A surface that mixes exposed hydrophobic side chains with charges and free backbone groups poses a double problem: a binder must cover the greasy parts while satisfying the polar groups it takes out of water. The site considered here, on D,D-heptose 1,7-bisphosphate phosphatase from Bacillaceae, spreads such a mixture over helices, loops and a short stretch of strand.

The target sequence is: MSRPAVFFDRDGVLNEDLGYVYHQKQFKWMPGAMKTIKFLKDEGYSIFVITNQSGVARGLYKEEDVQQLHLWMNEELFLRYRTQIDAFYYCPHHPSHGIGSYKRECQCRKPKPGLIHQAFHDFDIDISASVVIGDKNSDMDAAKEVGITGWLFQGKNLYDFFVNKRS

The starting design, a helical minibinder of 71 residues, is: MRRPRWTPRRRQQRLQLALVILRYVKVFADPETRAEEEELVAMFEAGADPETLYRRAQEVARNVDRSRARR

Here is the predicted structure of the unmutated complex.
Amino acid sequence: MSRPAVFFDRDGVLNEDLGYVYHQKQFKWMPGAMKTIKFLKDEGYSIFVITNQSGVARGLYKEEDVQQLHLWMNEELFLRYRTQIDAFYYCPHHPSHGIGSYKRECQCRKPKPGLIHQAFHDFDIDISASVVIGDKNSDMDAAKEVGITGWLFQGKNLYDFFVNKRS
Amino acid sequence: MRRPRWTPRRRQQRLQLALVILRYVKVFADPETRAEEEELVAMFEAGADPETLYRRAQEVARNVDRSRARR
């Protein structure tokens, strides 16, 4: 049975955008983010992260660092709220600023919709009831490409934003 | 769409979710919930279906939490 989904950008939406965040010591949850995830999961939504992680391409950190941070995020969500993000999707590439095989024109770097398509392949998603929440135009463009409503996050508390958008 | 529930990527993601919960359960299980913790470990070792593992892990964690609250 299909389920509605919320696709979150990570940096600037779920966590404060401190630049190339890849380790828990750098990570600061956006105020209201964990509460928003809990609320949506309790309402029956699937929750996905879609994030460009060009720091991998630039050689600033490794894919393993990204994966460990995402695992830690779910440990925090479970410990504090008994909730979890269903899946994380990230793009480690950059078309011009990359080392080795990470330098390439890919389909997963937002504003291209490849990360969202990966979630569609993995899960039965009710597109018309789903939302992308991001803080950049590239998030809105990726949402538009696949026909999902996009909400541009503004402010300092994700839960307050979410409640206001639903009203 | 009915499939695939077991794509390599989805399988890995589901197993990771269940693993997070198992780690919690292993720390906090008590004599009343020990058998359920052991069952969950055995399911992981047997390679049980990731969705089944995840759902069972959630249930066991709730039972662990209820047992802890009575103390």

Nothing here is measured in a laboratory; structures and outcomes alike are computed. Each step alters the current lead, the best design so far. Changes are always in the binder, and the partners named for a binder residue belong to the target.

Here Met1 to Ile, Arg14 to Pro and Leu17 to Tyr are examined together. Met1 has no steady partner, Arg14 forms a salt bridge with Asp86, and Leu17 rests against Gln84 and shares a backbone hydrogen bond with it. Predicted binding is greatly diminished, and no reliable complex emerges. Proline may disrupt the first helix, though its effect is not isolated.

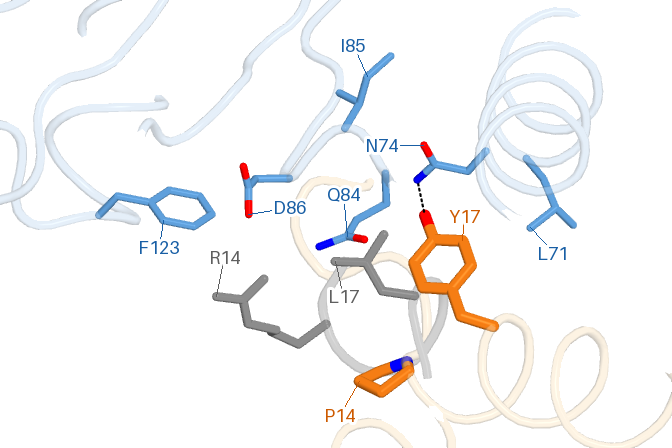
Leu17 to Tyr and Arg14 to Pro are shown with old side chains gray, new ones orange and target residues, including Gln84 and Asp86, blue. Dashes in these pictures mark polar contacts in a single prediction; only those that persist from model to model count as bonds in the text.

Tyr24 to Ser replaces a residue that lies against Phe78 and Arg82 and hydrogen-bonds to the latter. It yields a binder predicted to grip far less firmly than the current lead. Serine keeps only Phe78, and Leu17 loses its backbone hydrogen bond, suggesting that the ring helps seat the helix.

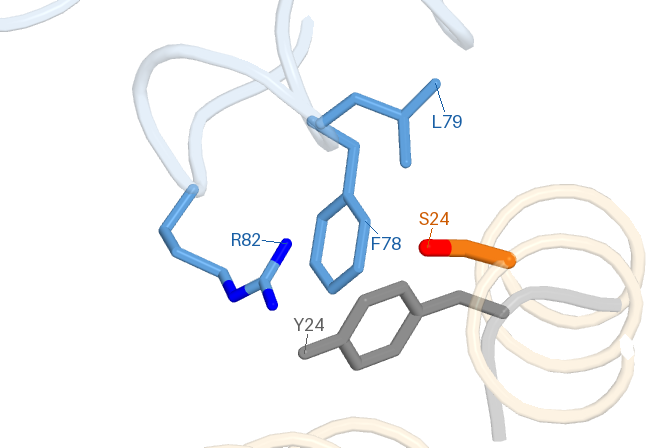
Tyr24 to Ser is shown with target Phe78, Leu79 and Arg82.

Arg23 to Gln neutralizes the salt-bridge partner of Glu75. Computed affinity declines. Glutamine finds no lasting contact, while Leu17 gains Asn74 but loses its backbone hydrogen bond. The charge pair probably contributes.

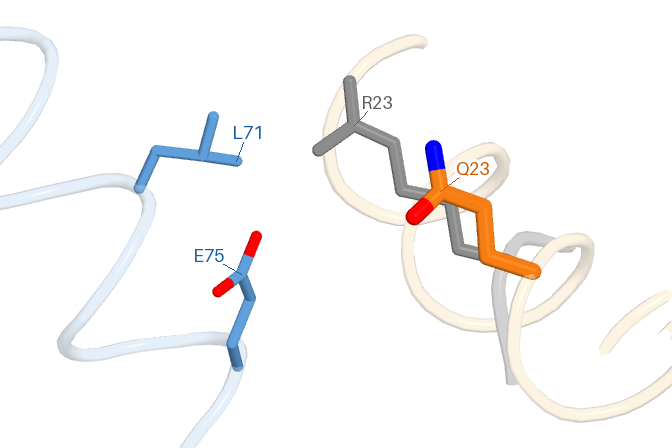
Arg23 to Gln is shown with target Leu71 and Glu75.

Here Tyr54 to Leu is examined, at a third-helix residue that hydrogen-bonds to Gln84. Modelled binding is diminished. Leucine only grazes Gln84 and the binder shifts: its Gln58 takes up a bond to Gln84, but its Thr7 and Arg9 lose hydrogen bonds to Asp122 and Gln118, respectively. Tyrosine may help orient this design.

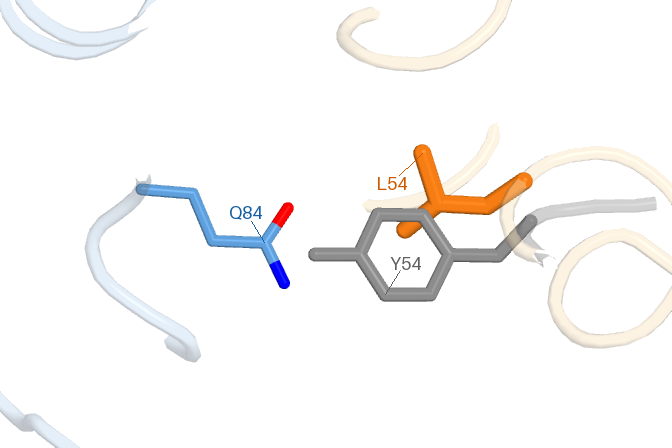
Tyr54 to Leu is shown with target Gln84.

Gln13 to His alters a first-helix residue that touches Ala87 and hydrogen-bonds to the backbone of Phe88. The resulting binder is predicted to grip far more firmly and becomes the current lead. Histidine gives up that bond and lies against Ala87 and Tyr89, which binder Arg9 releases. Farther along the helix, Val20 gains Leu71 and Phe28 gains Leu79. A flat ring plausibly fits the strand better than a flexible amide does.

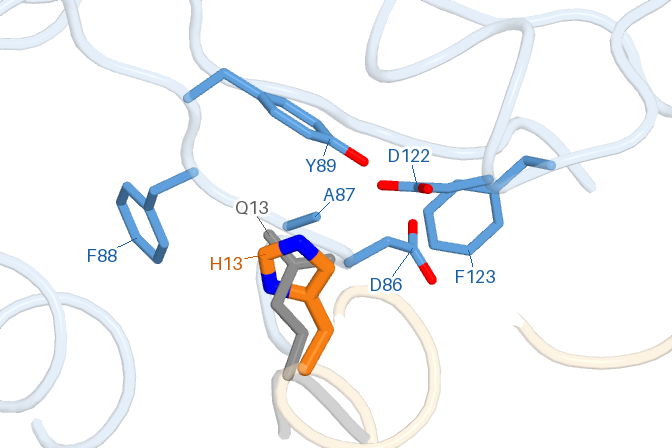
Gln13 to His is shown with target Ala87, Phe88 and Tyr89.

Leu17 to Phe enlarges the residue beside Gln84. Expected affinity falls below that of the current lead. The ring reaches Asn74, Phe78 and Gln84, but the backbone hydrogen bond disappears, Phe28 leaves Leu79, and Ala61 leaves Phe78. The added bulk may crowd out neighboring contacts.

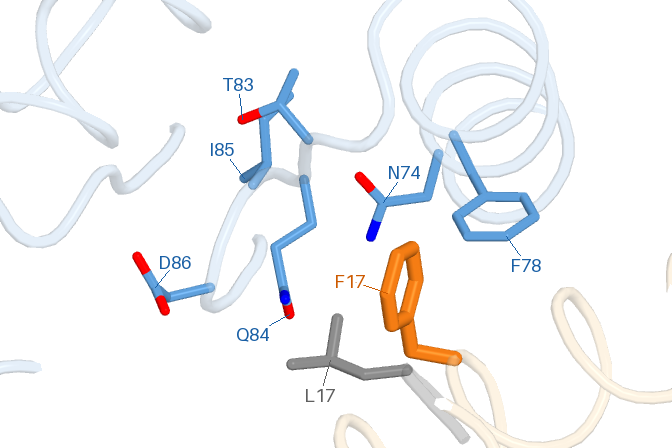
Leu17 to Phe is shown with target Asn74, Phe78 and Gln84.

This step examines Tyr24 to His, where tyrosine now touches Leu79 as well as Phe78 and Arg82. Predicted binding is sharply diminished. Histidine retains Phe78 and the hydrogen bond to Arg82, but no longer packs against Leu79 or Arg82. As with serine, the missing ingredient appears to be the broad surface of tyrosine.

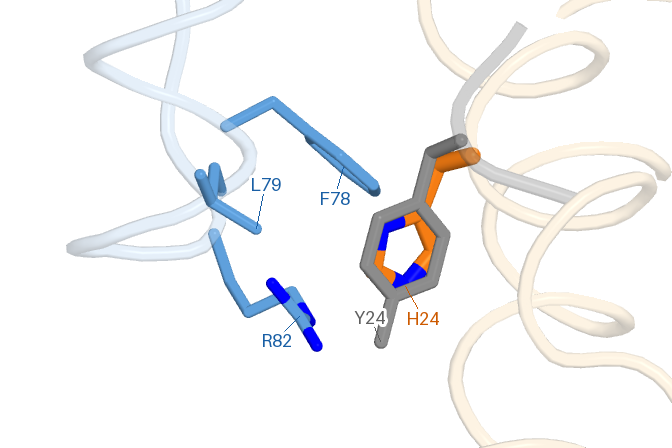
Tyr24 to His is shown with target Phe78, Leu79 and Arg82.

Leu17 to Glu, again at the Gln84 contact, yields a binder modelled to grip more firmly, and it becomes the current lead. Glutamate preserves both the packing and the backbone hydrogen bond, although it approaches the like charge of Asp86. A slender polar chain may suit this loop, but the contacts do not explain the gain.

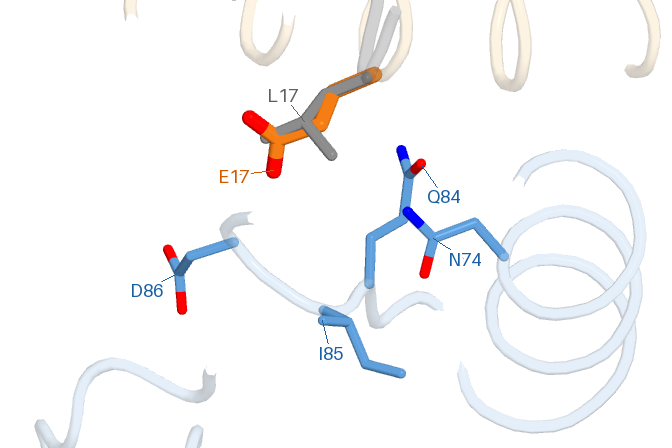
Leu17 to Glu is shown with target Gln84, Ile85 and Asp86.

Arg9 to Gln replaces a residue that pairs with Asp122 and hydrogen-bonds to the backbone of Gln118. Computed affinity scarcely departs from that of the current lead, which stays. Glutamine merely brushes Asp122, so these bonds seem dispensable, perhaps because water competes for them.

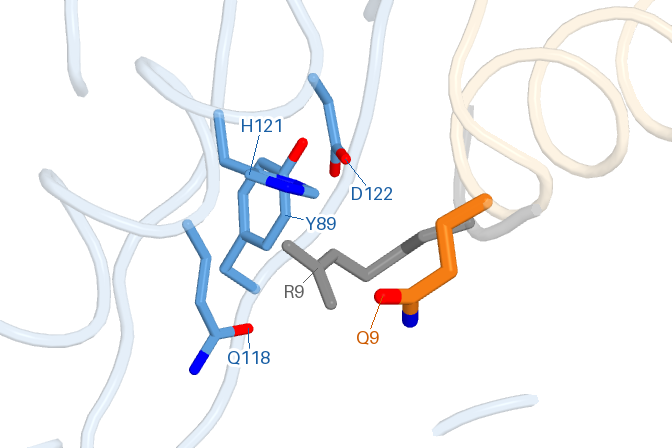
Arg9 to Gln is shown with target Gln118 and Asp122.

Here Arg9 to Lys, Ile21 to Tyr and Ala61 to Ser are examined. Arg9 engages Gln118 and Asp122, while Ile21 and Ala61 both touch Phe78. Predicted binding is greatly diminished, and the binder cannot be placed with confidence. Extra bulk and polarity around Phe78 are a plausible cause, but the changes cannot be separated.

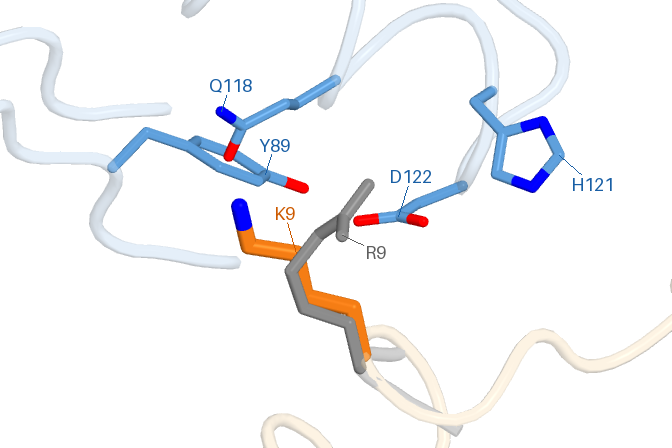
Arg9 to Lys is laid onto the earlier pose, beside target Gln118 and Asp122.

Glu17 to Gln, Arg55 to Gln and Gln58 to Leu come together. Glu17 holds Gln84 near Asp86; the other two, on the third helix, lack steady partners. Expected affinity improves, and all three enter the current lead. Gln17 keeps its Gln84 contacts and adds a hydrogen bond to the backbone of Ile85, Leu58 grazes Phe78, and Gln55 stays free. The new bond and relief of charge repulsion may both help, though no single change can be credited.

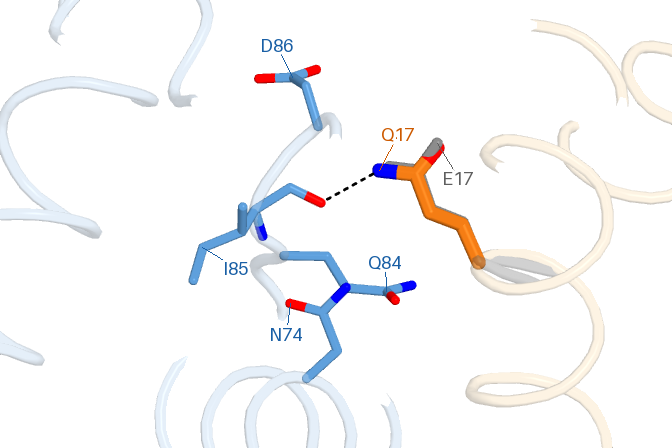
Glu17 to Gln is shown with target Gln84, Ile85 and Asp86.

Val27 to Arg, at a first-helix position without a regular partner, yields a binder predicted to grip about as firmly, and is not kept. Arginine only skims Leu79, consistent with a place on the rim.

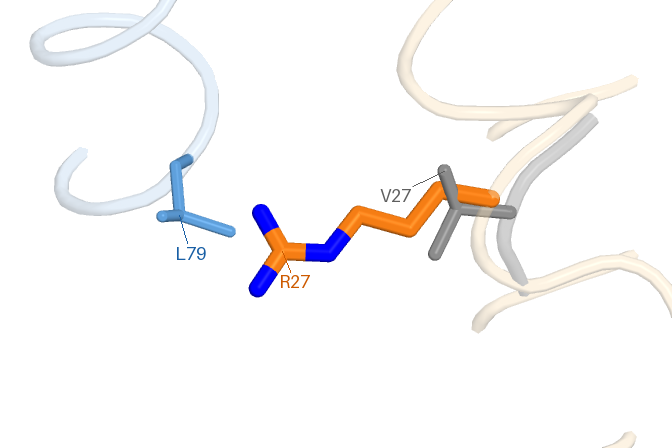
Val27 to Arg is shown with target Leu79.

Arg3 to Ser and Ala48 to Glu in loops, with Gln12 to Lys in the first helix, alter residues that make no lasting contact. Computed affinity is essentially level, and the current lead stands. The replacements also stay clear of the target, which probably explains the indifference.

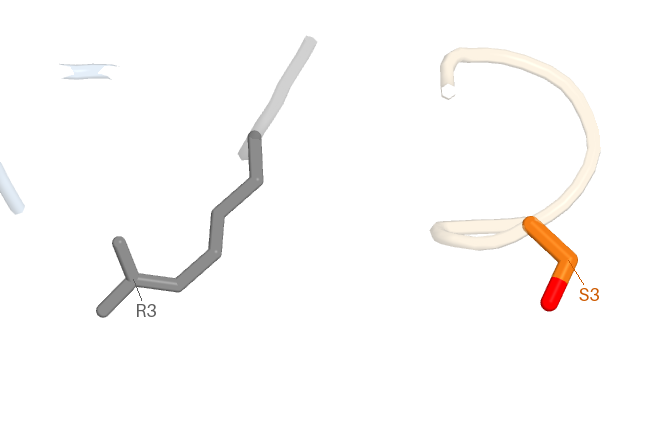
Arg3 to Ser is shown with the old binder laid onto the new pose and no target residue nearby.

This step examines Arg10 to Asn, Gln17 to Phe and Val20 to Arg. Arg10 touches Asp122 and Phe123, Gln17 bonds to Gln84 and Ile85, and Val20 nestles among Asn74, Glu75, Phe78 and Gln84. Modelled binding is severely diminished, leaving no trustworthy pose. Crowding at positions 17 and 20 and lost reach at position 10 are all possible causes.

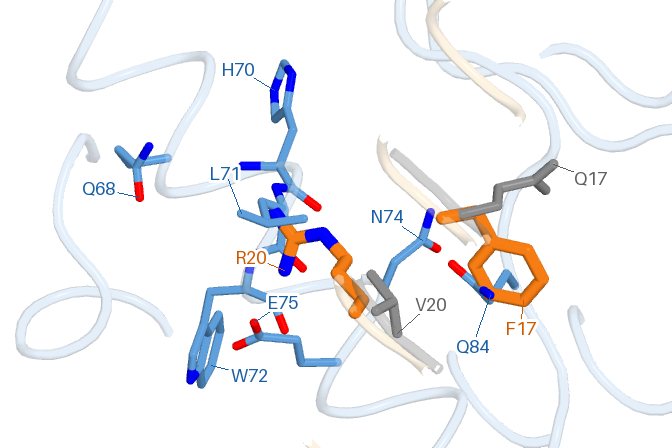
Gln17 to Phe and Val20 to Arg are laid onto the earlier pose, near target Asn74, Glu75 and Gln84.

Arg23 to Lys, at the salt bridge with Glu75, yields a binder expected to grip about as firmly, and arginine stays. Lysine lies against Glu75 and preserves the bridge. Set beside the glutamine result, this suggests that positive charge is what matters.

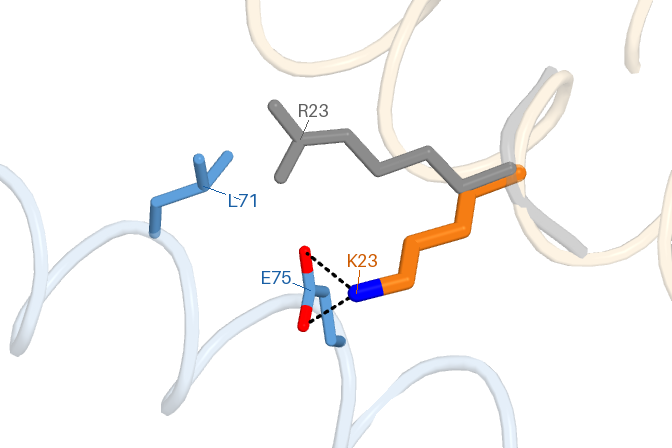
Arg23 to Lys is shown with target Leu71 and Glu75.

Arg3 to Lys, Gln17 to Glu and Val20 to Ile affect a free loop residue, the partner of Gln84 and Ile85, and the valine beside Phe78. Predicted affinity declines steeply. Lys3 grazes Asp124, Glu17 loses both hydrogen bonds and sits near Asp86, and Ile20 loses Gln84. Binder Phe28 and Ala61 also disengage. Since glutamate served in an earlier lead, the larger isoleucine is a suspect, alone or in combination.

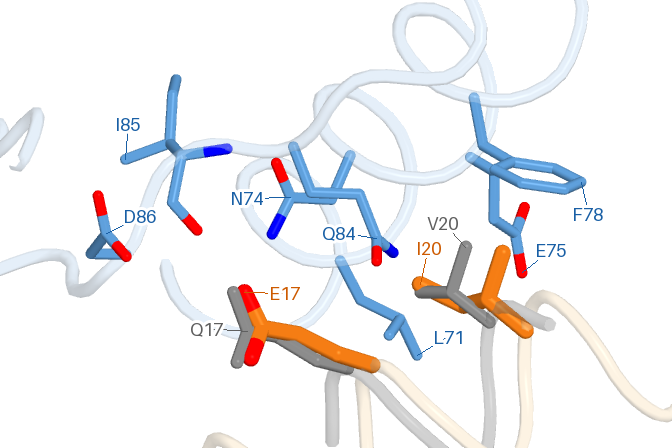
Val20 to Ile and Gln17 to Glu are shown with target Asn74, Phe78, Gln84 and Asp86.

Here His13 to Arg, Gln17 to Ala and Tyr24 to Ser are examined. His13 now rests on Ala87 and Phe88, Gln17 holds Gln84 and Ile85, and Tyr24 covers Phe78, Leu79 and Arg82. Computed binding is greatly diminished. In a different pose, Arg13 engages Tyr89, Gln118 and Asp122, Ala17 brushes Asp86, and Ser24 meets Glu75. The new contacts apparently cannot replace those surrendered.

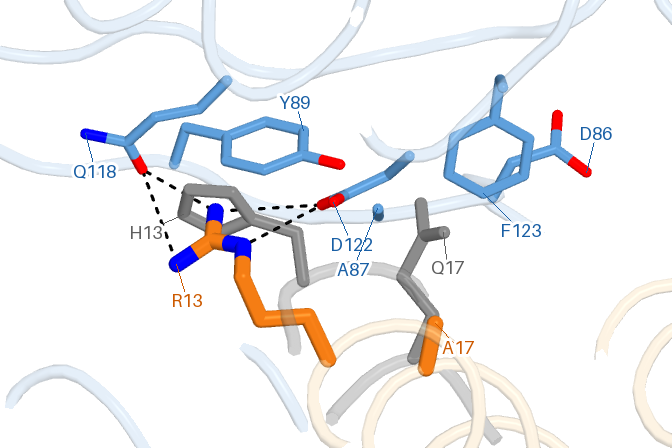
His13 to Arg and Gln17 to Ala are shown near target Asp86, Tyr89 and Asp122, with the old binder laid onto the new pose.

Arg10 to Ile shortens a residue that lies along Asp122 and Phe123 and hydrogen-bonds to the Asp122 backbone. This binder is predicted to grip far less firmly. Isoleucine keeps only the packing against Asp122, and binder Thr7 and Arg9 each lose a hydrogen bond, although His13 gains Asp122 and Phe123. The long, hydrogen-donating arginine probably secures this end of the helix.

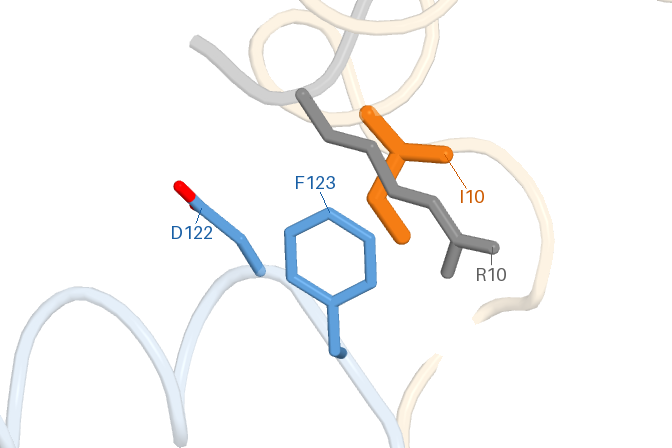
Arg10 to Ile is shown with target Asp122 and Phe123.

Thr33 to Asn alters a second-helix residue with no steady partner. Modelled affinity shows no real departure, and the change is not kept. Asparagine likewise makes no contact, presumably lying too far from the target to matter.

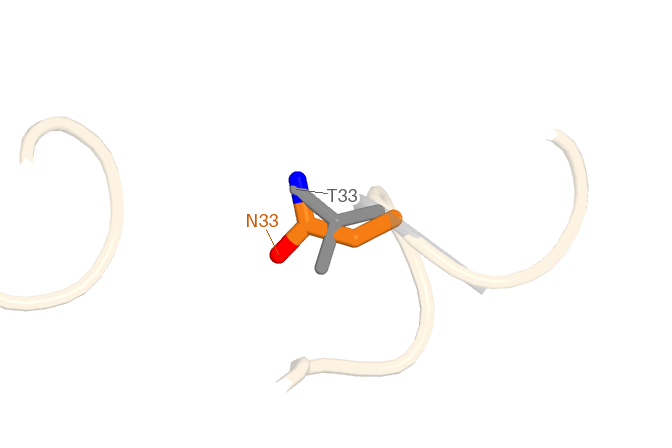
Thr33 to Asn is shown with no target residue close enough to draw.

The best design overall carries Gln13 to His, Leu17 to Gln, Arg55 to Gln and Gln58 to Leu. Its interface is confidently modelled, and it is predicted to bind far better than the starting design.

Its sequence is: MRRPRWTPRRRQHRLQQALVILRYVKVFADPETRAEEEELVAMFEAGADPETLYQRALEVARNVDRSRARR

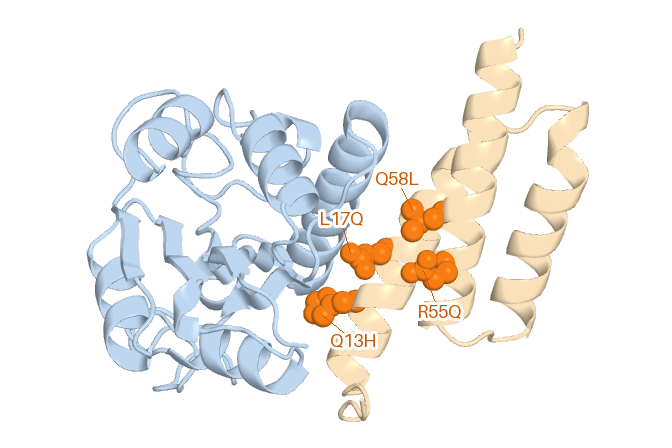
The final complex is shown with the target pale blue, the binder pale orange and side chains that differ from the start as orange spheres.

The predictions favor a binder whose first helix matches each part of this mixed surface in turn. At one end, Arg10 reaches Phe123 and the Asp122 backbone, and His13 lays a ring on the strand at Ala87. In the middle, position 17 does best with a slender polar chain that keeps the backbone bond to Gln84, glutamine in the best combination. Beyond it, Arg or Lys at position 23 answers Glu75, and a full tyrosine at position 24 covers Phe78, Leu79 and Arg82. Nonpolar Val20, Ile21 and Ala61 complete the packing around Phe78, and Phe28 meets Leu79.

The same predictions tolerate glutamine at position 9 and several changes away from the interface. They disfavor smaller residues at position 24, isoleucine at 10, phenylalanine at 17, loss of the charge at 23 and, in the starting design, leucine at 54. Proline within the first helix and extra bulk at positions 20 and 21 also look best avoided, though that evidence comes only from combined changes.